Student: An arginine on one of the target's helices sits among the antibody's VL loops. What else makes up this site? The target is a bacterial HTH arsR-type domain-containing protein, and the binder is an Fv.

Target: MSAPRFDEVIHAPQRLRIVAMLAPVAGLDFGTVRDALEVSDSVLSKHLKVLEDAGYVKVQKTKRSGRTWTSASLTRAGRSAYEGHVAALRAIVDGAVETAAATE

Starting design: VH: EVQLVQSGAEVKKPGSSVKVSCKASGGTLSNHLVSWVRQAPGQGLEWMGAIIVYNDTTNYAQKFQGRVTITADESTSTAYMELSSLRSEDTAVYYCARHARGKVTLDYWGQGTLVTVSS VL: NFMLTQPHSVSESPGKTVTISCTRSSGSIGDDYVQWYQQRPGSAPTTVIYEDNKRPSGVPDRFSGSIDSSSNSASLTISGLKTEDEADYYCQSQDGSSLEQVFGGGTKLTVL

Tutor: That is target Arg76, numbering sequentially along each chain, as we also do for VH and VL. The Fv also meets target Arg79, Glu83 and the loop from Pro24 to Leu28. Every structure and binding outcome here is computed, with no measured affinity behind it.

Student: The first step is VL S97N. Ser97 only grazes target Gln60 and Thr62. What happens?

Tutor: Computed binding goes down sharply, and the variant has no reliable placement on the target. Asparagine may suit this loop poorly, but such faint contacts do not explain the loss.

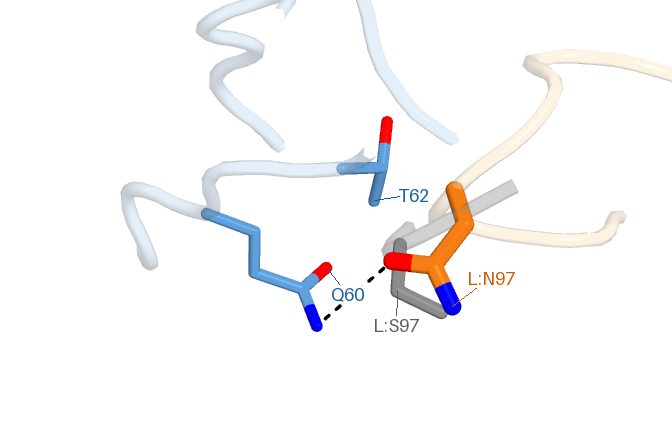
VL S97N near target Gln60 and Thr62, with the old side chain gray, the new one orange and target residues blue. Here and below, any dashes link polar atoms that lie close in one sampled model; a bond that most other predictions lack is treated as absent in the text.

Student: What about VH K103V? Lys103 forms a salt bridge with target Glu83.

Tutor: It sends computed binding far down from the start, leaving no trustworthy pose. Valine is short and uncharged, so losing that charge pair is the likely cause.

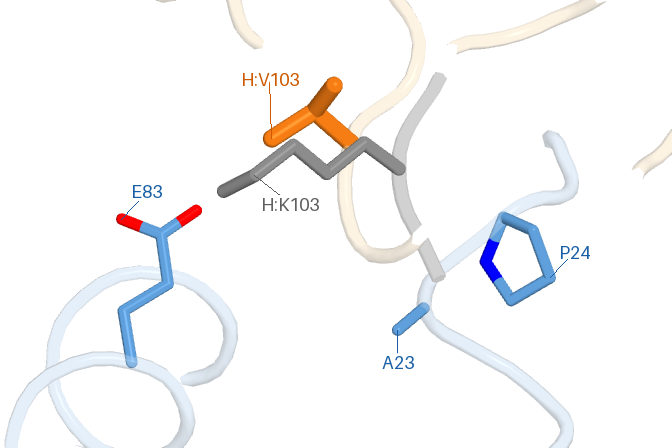
VH K103V, overlaid on the earlier pose, with target Ala23, Pro24 and Glu83.

Student: VL Asp52 makes a salt bridge with target Arg76. How does D52N fare?

Tutor: Computed binding goes down steeply, and the docking becomes uncertain. Asparagine keeps roughly the same shape, which suggests that the negative charge is what matters.

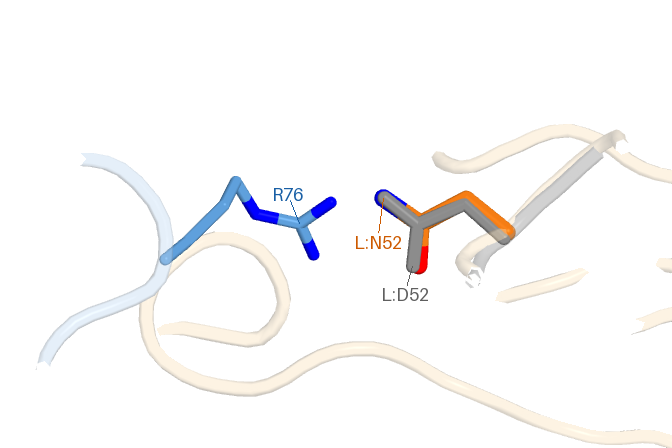
VL D52N, overlaid on the earlier pose, with target Arg76.

Student: And VL Y33G? Tyr33 lies against target Arg76 and Arg79.

Tutor: Down goes computed binding, by a wide margin, with no dependable pose. An aromatic ring offers arginines a broad surface to rest on, and glycine probably leaves a gap.

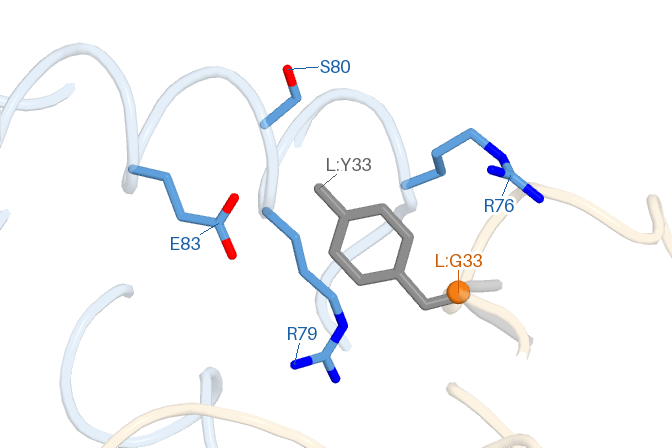
VL Y33G, overlaid on the earlier pose, with target Arg76, Arg79, Ser80 and Glu83.

Student: VL Gly30 hydrogen-bonds to target Arg76 through its backbone. What does G30K do?

Tutor: Computed binding holds about level, so the start remains the running best. Lysine keeps the bond, presumably because it needs no particular side chain.

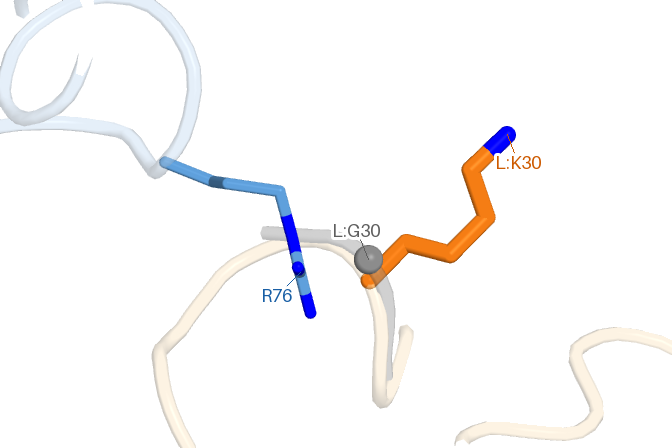
VL G30K beside target Arg76.

Student: Next is VH N55F, in CDR-H2. Asn55 has no lasting contact with the target.

Tutor: Computed binding goes up, and this becomes the running best. Phe55 rests against target Met21 and Ala36, while VH Ile52 gains contact with target Val25. The ring probably covers a nonpolar patch that asparagine leaves unused.

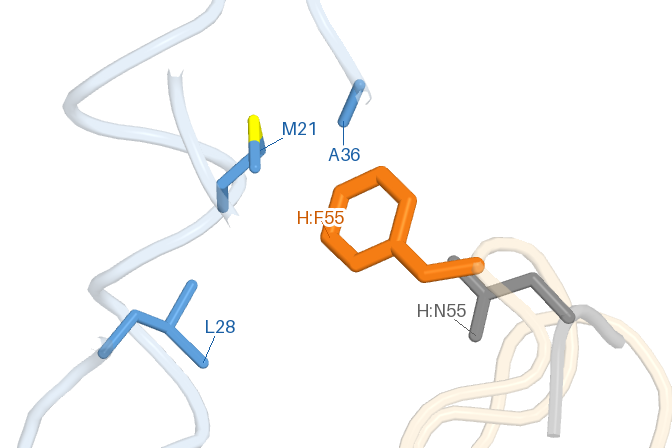
VH N55F with target Met21, Leu28 and Ala36.

Student: With that carried forward, what about VL D32N? The Asp32 backbone hydrogen-bonds to target Arg76.

Tutor: This takes computed binding down, so aspartate stays. Asn32 keeps the bond, but neighboring VL Asp31 loses its salt bridge to target Lys58. The loop may shift, though the contacts leave the cause unsettled.

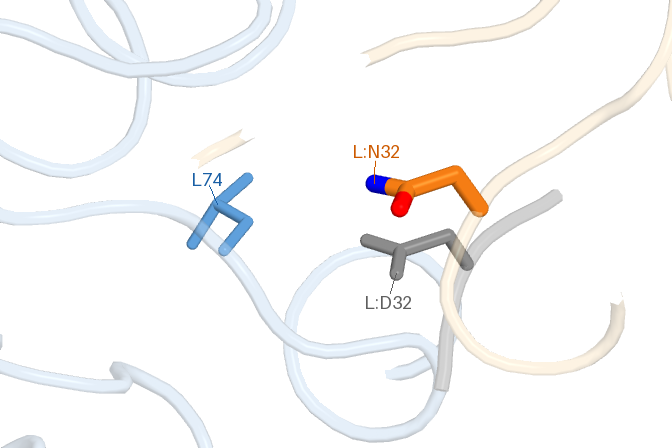
VL D32N near target Leu74.

Student: VL Gly96 has a backbone hydrogen bond to target Ser71. How does G96T compare?

Tutor: Computed binding is about the same, and the change is not kept. Thr96 hydrogen-bonds to target Gln60 and touches Ser73, with added packing elsewhere. However, VL Ile29 and Asp31 lose their backbone bonds to target Arg76, and the bridge to target Lys58 goes too. Gains and losses may cancel.

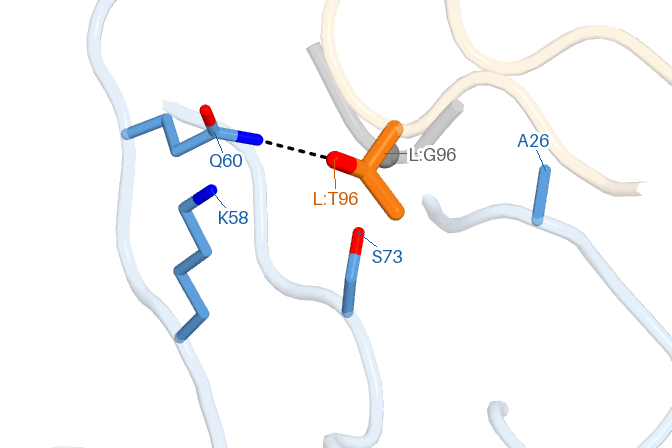
VL G96T with target Ala26, Lys58, Gln60 and Ser73.

Student: What of VL E100H? Glu100 just brushes target Ala26.

Tutor: Computed binding goes down, so the running best stands. His100 makes no stable target contact, and the Fv sits differently. Glutamate might help organize the binder's loops, but its direct contact does not account for the result.

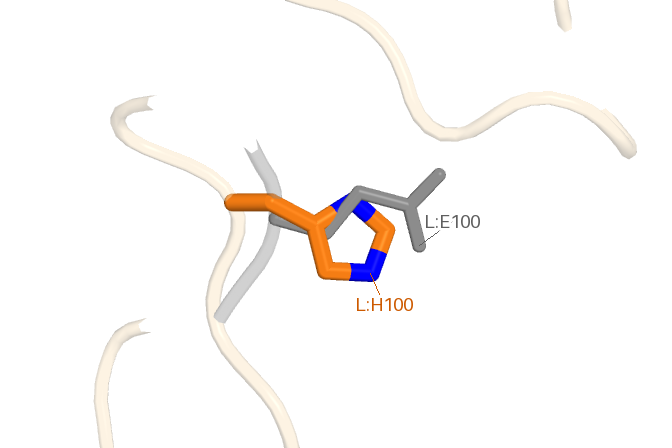
VL E100H, with the earlier binder overlaid on the new pose and no target residue near enough to draw.

Student: VH Leu33 leans on target Pro24 and Val25. What follows from L33A?

Tutor: Up goes computed binding, giving a new running best. Ala33 touches only Pro24, but VH Ile52 now reaches target Met21 and Pro24, and VH Phe55 reaches target Ala20. The smaller residue seems to let CDR-H2 settle closer. The gain comes despite VL Ile29 and Asp31 losing their bonds to target Arg76, and Asp31 its bridge to target Lys58.

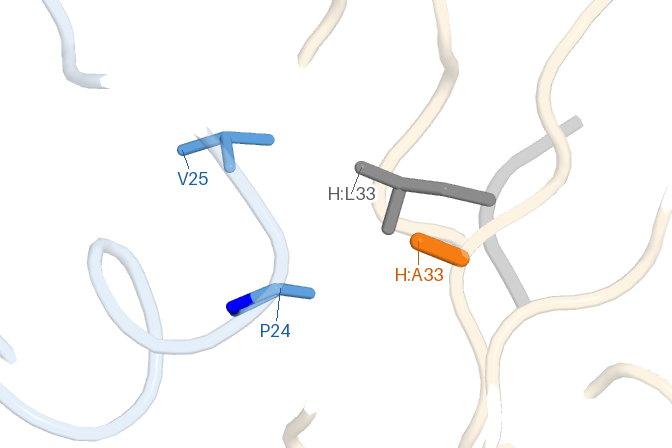
VH L33A beside target Pro24 and Val25.

Student: In that design, VH His99 hydrogen-bonds to the backbone of target Pro24. What does H99G do?

Tutor: Computed binding hardly moves, and histidine stays. Gly99 has no persistent target contact, but VH Val104 gains packing against target Arg79, which may compensate.

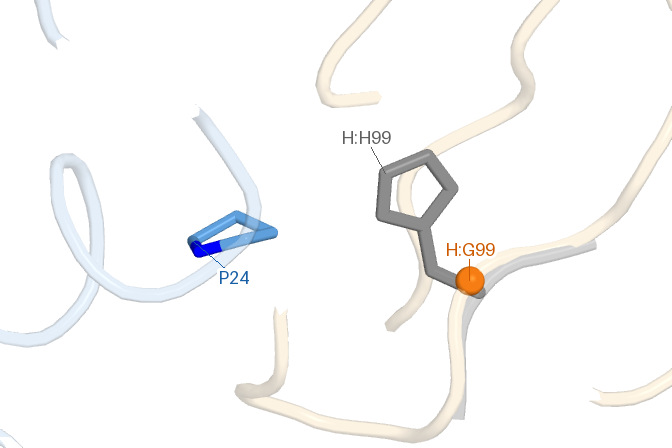
VH H99G beside target Pro24.

Student: And VH I52V? Ile52 contacts target Met21, Pro24 and Val25.

Tutor: There is little difference in computed binding, so isoleucine remains. The shorter valine keeps only Pro24, while VH Thr57 picks up target Met21 and Thr32. Neighbors can apparently share the job of covering this surface.

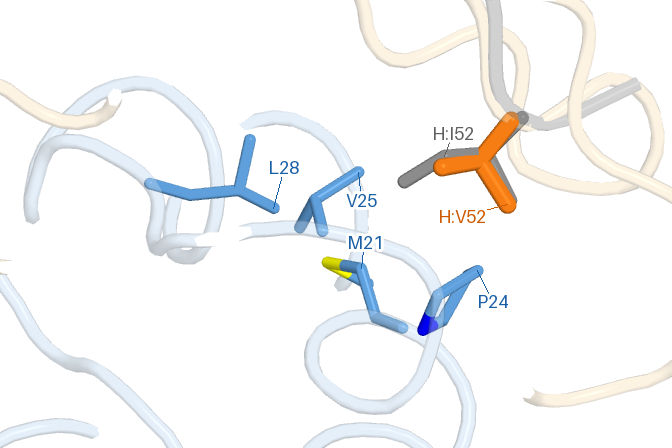
VH I52V with target Met21, Pro24, Val25 and Leu28.

Student: The next step is VH A33Y, where alanine touches target Pro24.

Tutor: Computed binding goes down, and alanine is retained. Tyr33 meets target Pro24 and Val25 and hydrogen-bonds to the Met21 backbone, and other contacts appear elsewhere. Yet VH Ile52 loses target Met21 and Pro24, and VH Phe55 loses target Ala20. Those are the contacts that come with alanine, so bulk here probably holds CDR-H2 away.

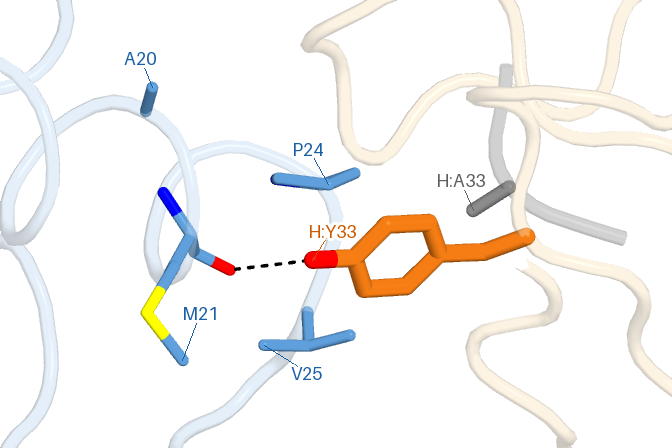
VH A33Y with target Ala20, Met21, Pro24 and Val25.

Student: In the running best, the VL Gly96 backbone bonds to target Gln60. What about G96P?

Tutor: It leaves computed binding essentially unchanged and is set aside. Proline gives up that bond and rests on target Ser73, plausibly an even trade.

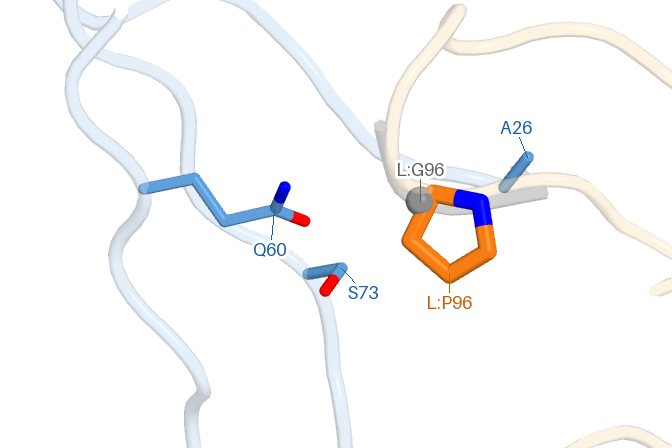
VL G96P with target Ala26, Gln60 and Ser73.

Student: And VL G96Q, from the same glycine bonded to target Gln60?

Tutor: Computed binding again stays level, and glycine remains. Gln96 keeps the bond, touches target Ser73 and hydrogen-bonds to the backbone of target Leu74, while VL Lys54 meets target Met1. The position seems tolerant, with extra polar contacts perhaps only repaying the cost of shedding water.

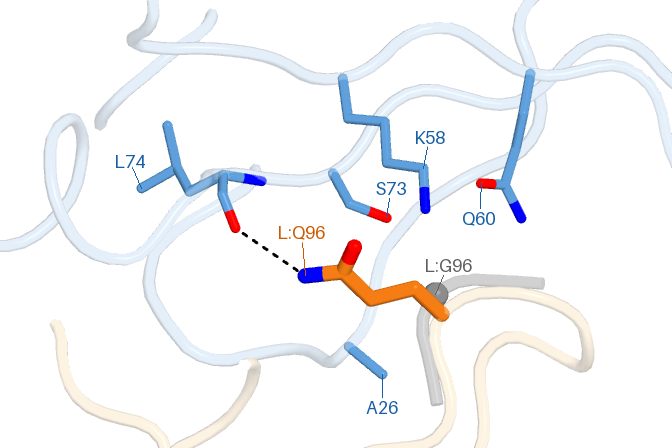
VL G96Q with target Ala26, Lys58, Gln60, Ser73 and Leu74.

Student: VL Asp32 now only skims target Arg76. How does D32S fare?

Tutor: Computed binding is steady, so the change is not adopted. Ser32 gains a backbone bond to target Arg76 as VL Gly30 loses its own, apparently a swap. Negative charge here looks dispensable in this design, so charge alone is a doubtful explanation for D32N.

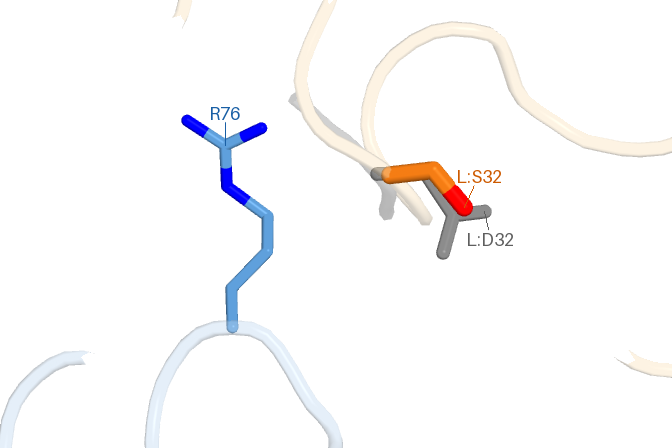
VL D32S beside target Arg76.

Student: Which design is best overall?

Tutor: The one carrying VH L33A+N55F, whose computed binding is far above that of the start.

Final design: VH: EVQLVQSGAEVKKPGSSVKVSCKASGGTLSNHAVSWVRQAPGQGLEWMGAIIVYFDTTNYAQKFQGRVTITADESTSTAYMELSSLRSEDTAVYYCARHARGKVTLDYWGQGTLVTVSS VL: NFMLTQPHSVSESPGKTVTISCTRSSGSIGDDYVQWYQQRPGSAPTTVIYEDNKRPSGVPDRFSGSIDSSSNSASLTISGLKTEDEADYYCQSQDGSSLEQVFGGGTKLTVL

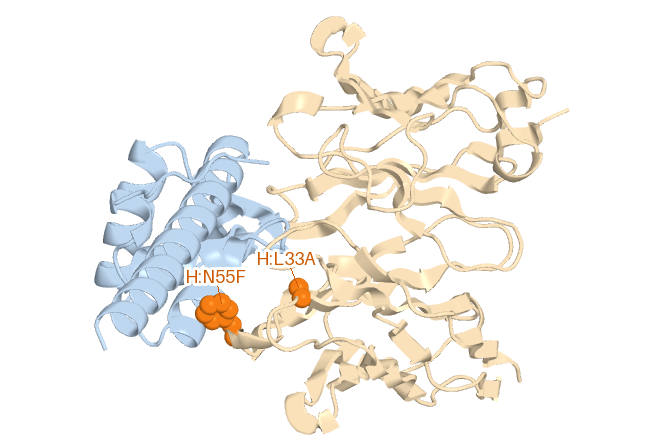
The whole final complex, with the target pale blue, the binder pale orange, and the VH Ala33 and Phe55 side chains as orange spheres.

Student: So what does this target want from a binder?

Tutor: On the charged helix, the predictions favor a negative side chain at VL 52 for target Arg76, a positive one at VH 103 for target Glu83, and an aromatic ring at VL 33 against target Arg76 and Arg79. On the nonpolar patch of target Ala20, Met21, Pro24 and Val25, they favor a hydrophobic ring at VH 55, isoleucine or valine at VH 52, and a small residue at VH 33.

They disfavor removing those charges or the tyrosine ring, and putting bulk at VH 33. They also prefer VL Ser97 to asparagine, VL Asp32 to asparagine and VL Glu100 to histidine, for less clear reasons. VL 30, VL 96 and VH 99 tolerate the changes tried, and extra contacts at VL 96 bring no predicted gain in binding.